The target is an RNA polymerase sigma-70 factor from Fodinibius, possibly one domain of it: MNTAKGQTDELGDDLVEKIRQGDEHAFEKLFCKYYYDLCSFAYQFTSCEERAKDLVQDVFEKIWNRRKKWEVHRSVKAYLLKAVRNSAINNINKRGHRSEVRGTFSRERLRNIKPSIYRGADKKDELVDQIWEAVVAMPKRRRRVFILYHRHGLSYNEISEVLDISRKTVENHMGLALKDIRAQIG

The starting design is a 65-residue minibinder: PVKYLSAEEAREMSLEELVKRLKEIEEEAKKEGKEEAVFMLVMIAPYLDEEKRKEVRKVIREILK

Co-folded model of the target and the binder:
């Protein structure tokens, strides 16, 4: 099951060293390169655009403040996605007492894809919409494995690190995700 | 096999560069890896501007022809 995905981002490694040395331009490049995608990933946890932006900004602020000791062992993208996930989990725990108010956990949190991303008005695009609908309907861990692999290009080992699950579990989730997609589109 | 294209890369490309890259993806996918190419393109398209999304959807349709 080894794939071409997960090849190291050598430009990202160069940025890490420059950022460690205090290069503000390198930091701005990193921020601009990943900000939007990290916000969309954070939104899957917060279901709130403003909280997603706050989470991502906090991640970048911590990287900058601790830049001299910043270490990235695999890829910058995997590191950032993991940092966002960890920050989101911490924030959910802090606010979980209030966000468990009835109704707010419903299908709306399971559907954390923004309407502006959806483009289902044209029947010619029906297959694309069917694939997205199948992905949205997946259990959250299965969906996240599929998205991290196909949307973000992470290897199974990187997904294992980001989600803190075994590689075998990643493989099982991906297999189930592919079955869900194939059943949906026939 | 089809070479991965990230949403970040696609956003940084000009429309002309993206169309050229998508043509390469189409040609490779028709030889091998149609399913993986389609899933990749479907999953990155929503994160691109409207002009780029249209070109990606065109290529998805061509791969599946």
């Amino acid at each position: 099951m080894n794939t071409a995905k997960g090849q190291t981002d050598e430009l990202g490694d160069d940025l890490v060293e420059k950022i460690r040395q205090g290069d503000e331009h390198a930091f701005e490049k990193l921020f601009c390169k990943y900000y939007y995608d990290l916000c969309s990933f954070a939104y899957q946890f917060t279901s709130c655009e403003e909280r997603a932006k706050d989470l991502v900004q906090d991640v970048f602020e911590k990287i900058w403040n601790r830049r001299k000791k910043w270490e990235v062992h695999r890829s910058v993208k995997a590191y950032l996605l993991k940092a966002v996930r960890n920050s989101a989990i911490n924030n959910i725990n802090k606010r979980g007492h209030r966000s468990e108010v009835r109704g707010t956990f419903s299908r709306e949190r399971l559907r954390n894809i923004k309407p502006s991303i959806y483009r289902g008005a044209d029947k010619k695009d029906e297959l694309v919409d069917q694939i997205w609908e199948a992905v949205v309907a997946m259990p959250k861990r299965r969906r996240r494995v599929f998205i991290l692999y196909h949307r973000h290009g992470l290897s199974y080992n990187e997904i294992s690190e980001v989600l803190d699950i075994s590689r075998k579990t990643v493989e099982n989730h991906m297999g189930l995700a592919l079955k869900d997609i194939r059943a949906q589109i026939g | 096999p089809v070479k991965y294209l990230s949403a970040e890369e696609a956003r940084e490309m000009s429309l002309e560069e993206l169309v050229k890259r998508l043509k390469e993806i189409e040609e490779e996918a028709k030889k091998e890896g149609k399913e993986e190419a389609v899933f990749m393109l479907v999953m990155i398209a929503p994160y691109l501007d409207e002009e780029k999304r249209k070109e990606v959807r065109k290529v998805i349709r061509e791969i599946l022809k």

The site is mostly helical. The target's Val128, Ile131, Trp132, Phe146, Leu178 and Ile181 form a hydrophobic surface, bordered by polar residues such as Asp37, Arg151 and Arg182. The binder lays helix 3 across this surface, with further contacts from helix 4, helix 1 and its N-terminal loop. None of these binders has been made or assayed, so every structure and outcome is computed.

## Mutant 1: positions 6, 46 and 47

How does S6D/P46V/Y47F compare with the starting design?

Prediction: It scores far below the start, which remains the running best. Before the mutations, the binder's Pro46 rests on the target's Trp132, and its Tyr47 lies against the target's Tyr36, Ser40 and Arg151. Its Ser6 only grazes the target's Lys77. The mutant cannot be placed reliably on the target, and no one mutation can be blamed.

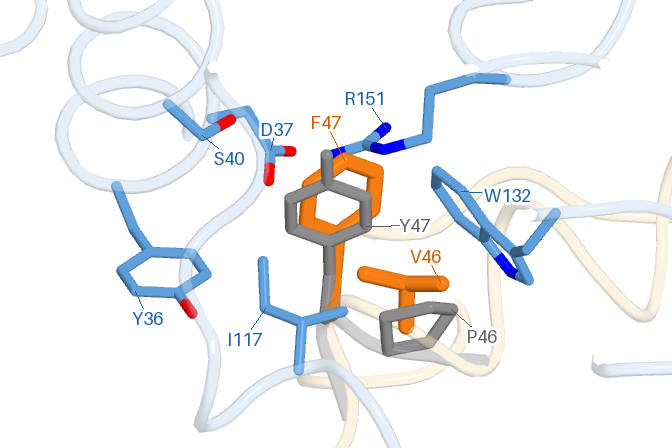
Y47F and P46V are overlaid on the earlier pose near the target's Tyr36, Trp132 and Arg151, with old side chains gray, new ones orange and target residues blue. In every panel, a dashed line is a polar contact in that particular model; the text goes by what most predictions agree on, which may be fewer bonds.

## Mutant 2: position 47

What does Y47L, in helix 3, do on its own?

Prediction: Predicted binding is much weaker. Leucine is hydrophobic but lacks the ring and hydroxyl of the tyrosine that meets the target's Tyr36, Ser40 and Arg151. No dependable complex emerges, which suggests that the starting interface relies on those contacts.

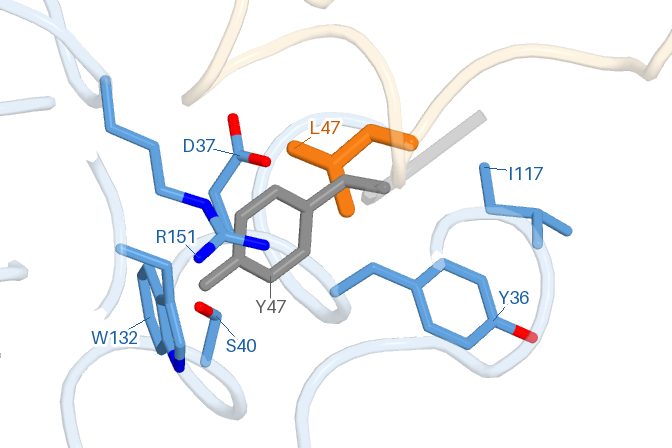
Y47L is shown with the target's Tyr36, Ser40 and Arg151.

## Mutant 3: position 42

What comes of adding a single carbon with V42I?

Prediction: The mutant is far less likely to bind, by the model. The binder's Val42 sits in helix 3 against the target's Val128 and Ile131. Isoleucine is similarly branched and hydrophobic, so crowding is a plausible cause, though the mutant's placement is too uncertain to show it.

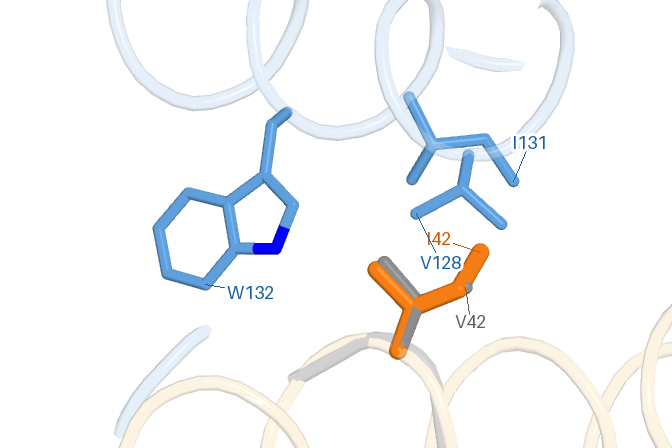
V42I is overlaid on the earlier pose beside the target's Val128, Ile131 and Trp132.

## Mutant 4: position 7

What is the effect of A7L, in the binder's first loop?

Prediction: It scores about level with the running best and is not kept. The alanine brushes the target's Arg151, and leucine adds only a glancing touch on the target's Asp37. The binder's Arg11 no longer lies near the like charge of the target's Arg151, but no net benefit shows.

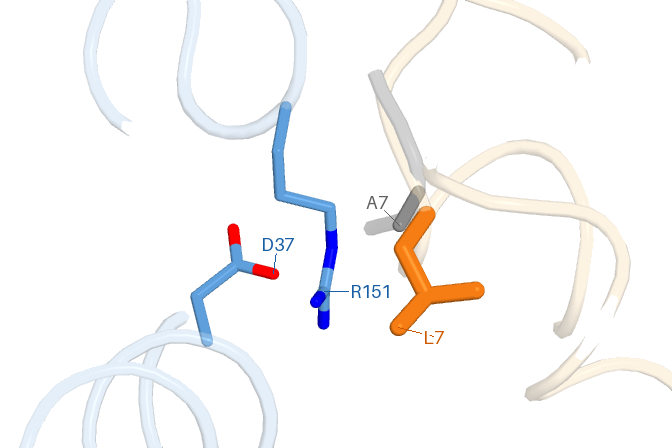
A7L is shown with the target's Asp37 and Arg151.

## Mutant 5: positions 8, 40 and 42

How does E8Q/M40Q/V42Y fare?

Prediction: It scores far below the running best. Glutamine removes the charge of the binder's Glu8 beside the target's Asp37, and also replaces its Met40, which skims the target's Lys5 and His150. Tyrosine puts a large ring where valine meets the target's Val128 and Ile131. Crowding would agree with V42I, but three mutations and no reliable complex leave the cause open.

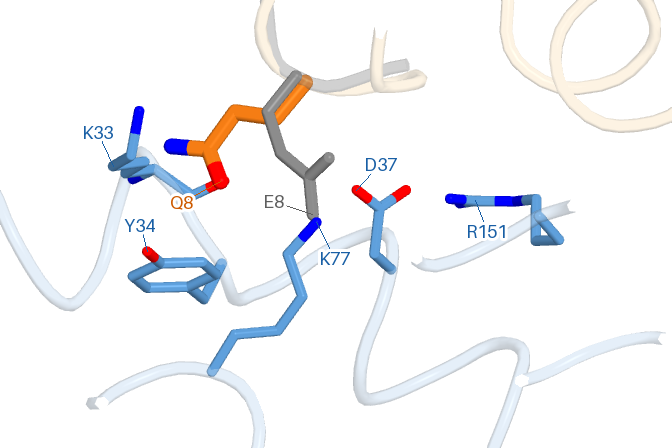
E8Q is overlaid on the earlier pose near the target's Lys33 and Asp37.

## Mutant 6: position 8

What happens when E8R reverses a charge in helix 1?

Prediction: Predicted binding is much weaker. The binder's Glu8 touches the target's Asp37, so arginine could in principle turn repulsion into attraction. Yet the model finds no convincing placement, and the old contacts do not explain why. One possibility is that the target's nearby Lys33 and Arg151 disfavor another positive charge.

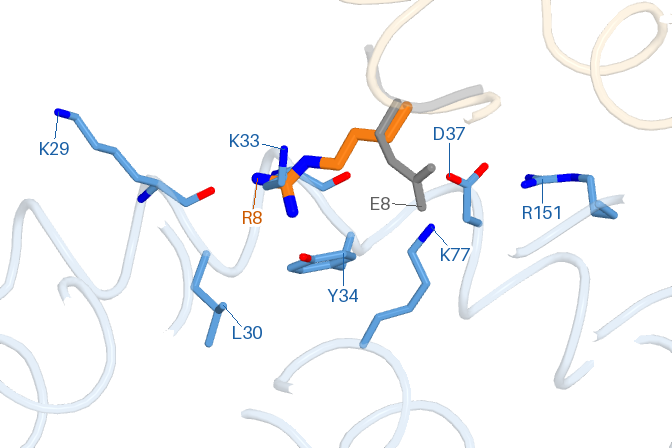
E8R is overlaid on the earlier pose among the target's Lys33, Asp37, Lys77 and Arg151.

## Mutant 7: positions 8, 43 and 61

What does E8Y/M43L/R61Y do, with mutations in three helices?

Prediction: The mutant is more likely to bind, by the model, and becomes the running best. The binder's Tyr8 leans on the target's Lys33, replacing the acidic pairing with the target's Asp37. Its Leu43 keeps methionine's contacts with the target's Trp132, Phe146, His150 and Arg151, but not with Val135 and Ile147. Its Tyr61 gives up a salt bridge to the target's Asp125 and finds no lasting partner, while its Glu36 gains contact with the target's His150.

Relief of repulsion or a more compact side chain at position 43 may help, but neither is isolated. All three mutations carry forward.

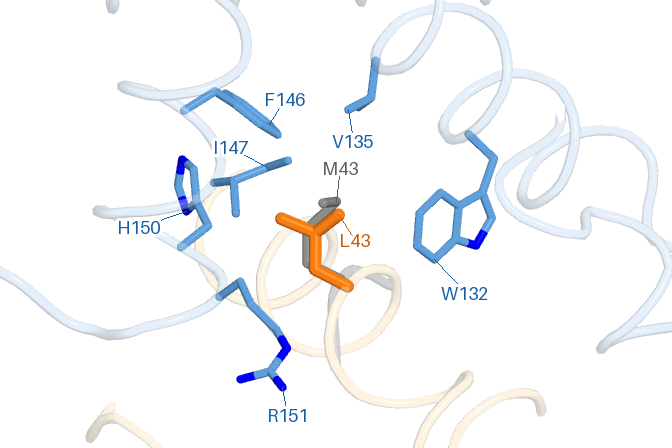
M43L is shown with the target's Trp132, Phe146, His150 and Arg151.

## Mutant 8: positions 35, 36 and 39

How does the design respond to E35R/E36D/F39Y in helix 3?

Prediction: It scores below the running best. Arginine at binder position 35 loses the salt bridge to the target's Arg182. The shorter aspartate at position 36 loses the hydrogen bond to the target's Tyr149 and hardly reaches it or His150. Tyrosine at position 39 keeps the target's Phe146, His150, Leu178 and Ile181 and adds Ile131, while the binder's Tyr47 leaves the target's Tyr36. The lost polar bonds are a likely cost, though a hydroxyl in hydrophobic surroundings could also hurt.

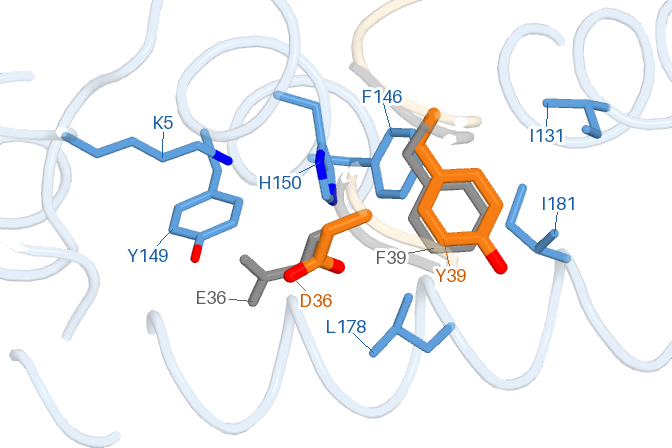
F39Y and E36D are shown with the target's Ile131, Phe146, Tyr149 and His150.

## Mutant 9: positions 7, 8 and 42

Where does A7F/Y8E/V42F leave the design?

Prediction: It is far less likely to bind, by the model. One phenylalanine replaces the binder's lightly engaged Ala7, and another replaces its Val42 against the target's Val128 and Ile131. Glutamate removes the ring resting on the target's Lys33. Bulk at position 42 is again a suspect, but there is no trustworthy complex to inspect.

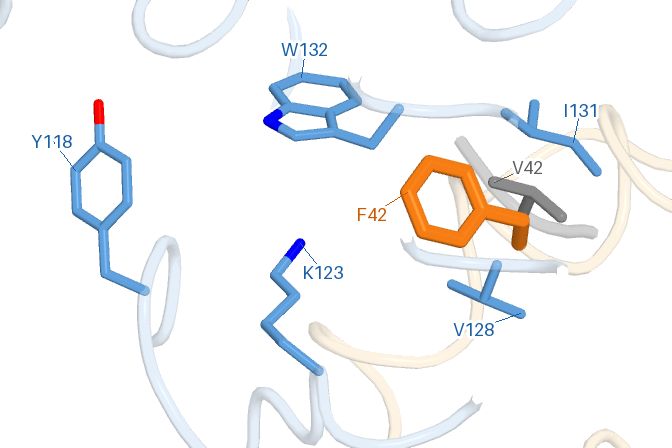
V42F is shown with the target's Val128, Ile131 and Trp132.

## Mutant 10: positions 45, 46 and 60

What follows from A45Q/P46F/I60N?

Prediction: Predicted binding is much weaker. In the running best, the binder's Ala45 has no stable target contact, its Pro46 meets the target's Ile117 and Trp132, and its Ile60 covers the target's Val128. Enlarging one hydrophobic contact and making another polar could each be costly. The mutant's placement is unresolved, and the effects cannot be separated.

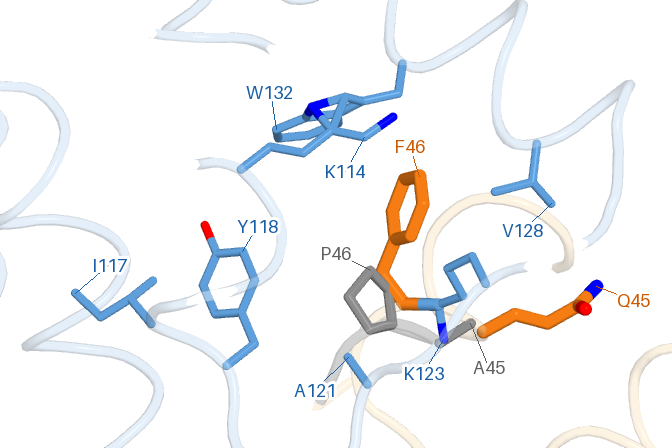
P46F and A45Q are shown with the target's Ile117, Val128 and Trp132.

## Mutant 11: position 42

How does V42L, which moves the side chain's branch outward, compare?

Prediction: It scores far below the running best. Leucine offers the target's Val128 and Ile131 the same chemistry as valine in a longer shape, but yields no reliable complex. Together with V42I, this suggests that size matters here as well as hydrophobicity.

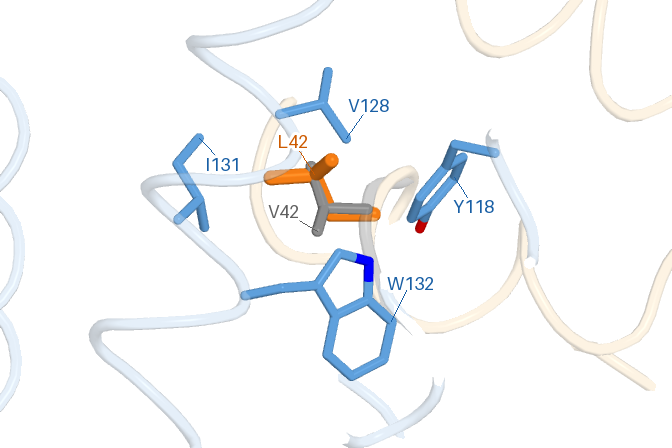
V42L is overlaid on the earlier pose beside the target's Val128, Ile131 and Trp132.

## Mutant 12: position 4

What does Y4W do in the N-terminal loop?

Prediction: The mutant is less likely to bind, by the model. Both rings lie against the target's Arg151, His152 and Gly153. Tyrosine, however, hydrogen-bonds to the target's backbone at Arg151 and His152, whereas tryptophan bonds to it at His150. The tyrosine's geometry probably suits this helix end better.

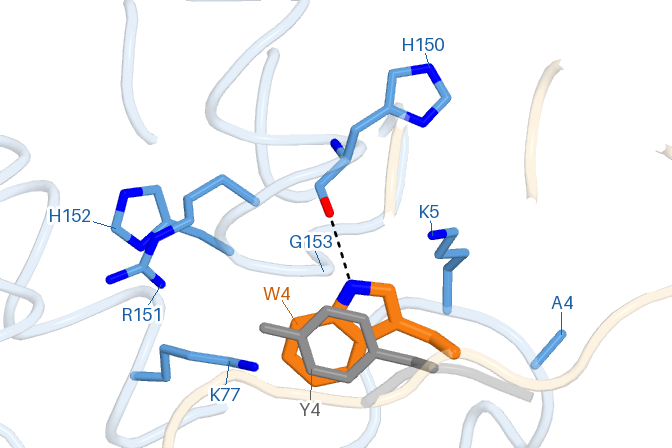
Y4W is shown with the target's His150, Arg151, His152 and Gly153.

## Mutant 13: position 35

What is the effect of E35K alone?

Prediction: Predicted binding is much weaker. The binder's Glu35 forms a salt bridge with the target's Arg182, and lysine would set two positive charges together. The mutant cannot be placed with confidence, but a need for negative charge here would also fit the decline of the mutant containing E35R.

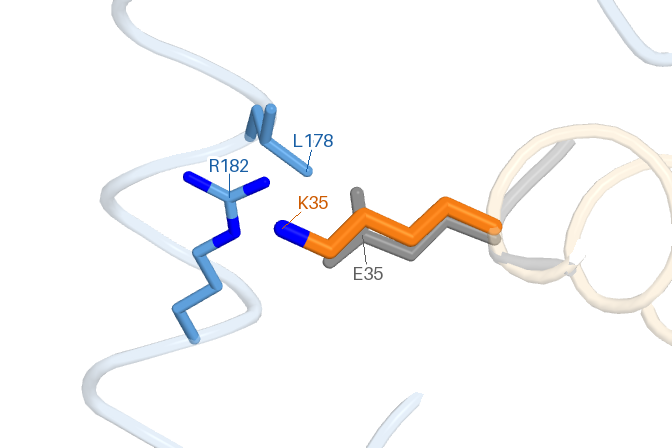
E35K is overlaid on the earlier pose near the target's Leu178 and Arg182.

## Mutant 14: position 47

What does Y47L do in the design that now carries E8Y/M43L/R61Y?

Prediction: It scores above the running best and takes its place. Leucine keeps the target's Ser40 and Arg151 but lets go of its Tyr36. The binder's Arg11 gains a salt bridge to the target's Asp37, and the target's Arg151 now touches the binder's Ile44 and hydrogen-bonds to the binder's backbone at Leu43. The binder's Glu36 and Pro46 lose packing against the target's Tyr149 and Ile117, respectively.

This same mutation scores far below the start in mutant 2, so its effect depends on the other mutations present. With them, the smaller side chain may let the binder settle around the target's Arg151.

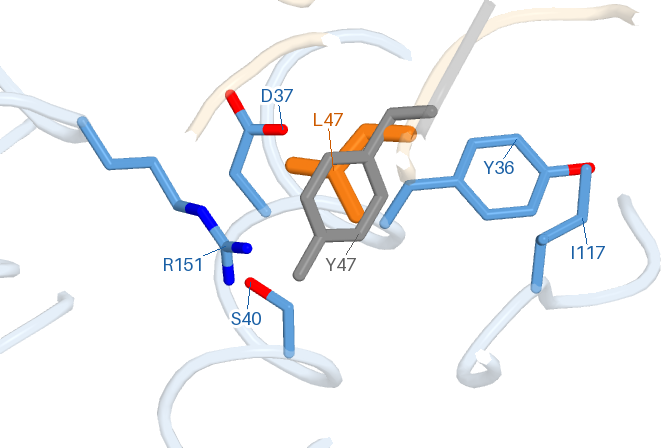
Y47L is shown with the target's Tyr36, Asp37, Ser40 and Arg151.

## Mutant 15: position 43

What happens when L43T brings a small polar residue into helix 3?

Prediction: Predicted binding is stronger, and this becomes the running best. Threonine retains contact with the target's Trp132, Phe146, Ile147 and Arg151, though not His150. Its backbone still bonds to the target's Arg151, and its side chain adds a hydrogen bond to that residue's backbone, which probably offsets the cost of burying a hydroxyl.

Elsewhere, the binder's Val42 reaches the target's Trp132, and its Arg57 gains contact with the target's Val128 and a salt bridge to Asp129. The binder's Glu36 leaves the target's His150.

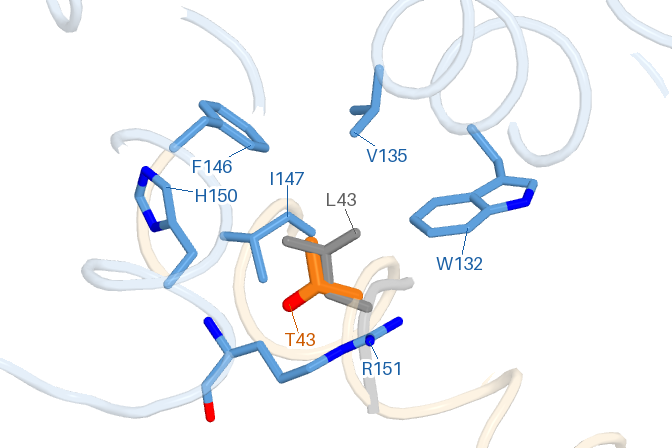
L43T is shown with the target's Trp132, Phe146, Ile147 and Arg151.

## Mutant 16: positions 4, 11 and 36

How does Y4P/R11L/E36T compare?

Prediction: It is far less likely to bind, by the model, and is not kept. Proline removes the tyrosine that bonds to the target's backbone at Arg151 and His152. Leucine cannot form arginine's salt bridge with the target's Asp37, and threonine may be too short to reach the target's Tyr149. Any of these could matter, and no dependable complex is available to tell them apart.

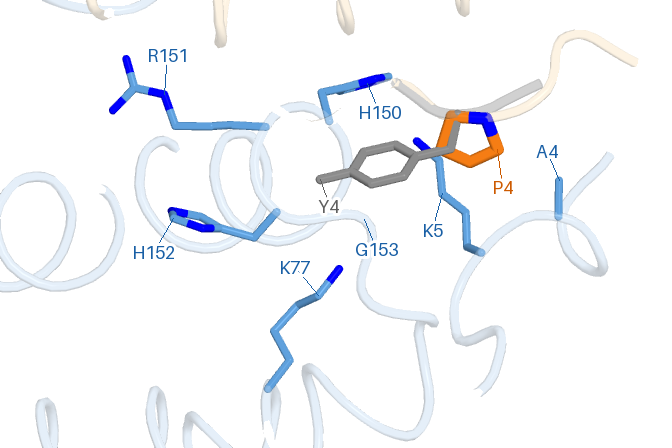
Y4P is overlaid on the earlier pose beside the target's Arg151, His152 and Gly153.

## The design and its target

The overall best is mutant 15, which carries E8Y/M43T/Y47L/R61Y, scores far above the start and has a confidently predicted interface: PVKYLSAYEAREMSLEELVKRLKEIEEEAKKEGKEEAVFMLVTIAPLLDEEKRKEVRKVIYEILK

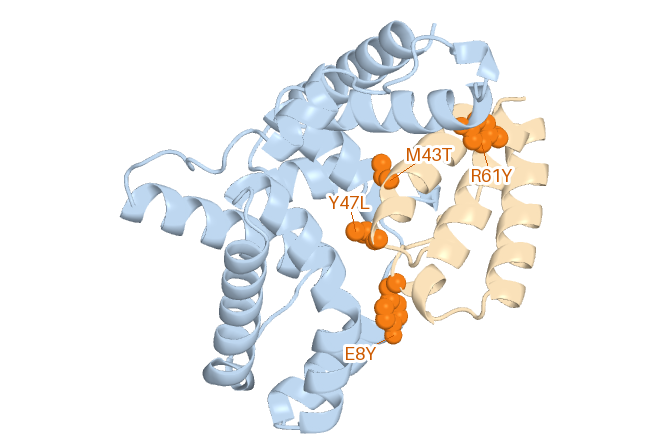
The whole final complex shows the target in pale blue and the binder in pale orange, with side chains that differ from the start as orange spheres.

The predictions favor a closely fitted helix 3, with the binder's Phe39, Val42 and Pro46 covering the hydrophobic surface around the target's Ile131, Trp132 and Phe146. Position 43 does best with threonine, which both packs and hydrogen-bonds to the target's Arg151. Leucine is favored at position 47, but only once E8Y/M43L/R61Y is in place. From helix 4, the binder's Ile60 and Leu64 extend the hydrophobic contact to the target's Val128 and Leu127.

Around this core, the predictions favor tyrosine at binder position 4 for the target's backbone and an acid at position 35 for the target's Arg182. The best design also pairs its Tyr8, Arg11, Glu36 and Arg57 with the target's Lys33, Asp37, Tyr149 and Asp129, respectively, although their separate contributions are unknown. The predictions argue against side chains larger than valine at binder position 42, tryptophan at position 4, positive charge at position 35 and, at least in the starting design, arginine at position 8.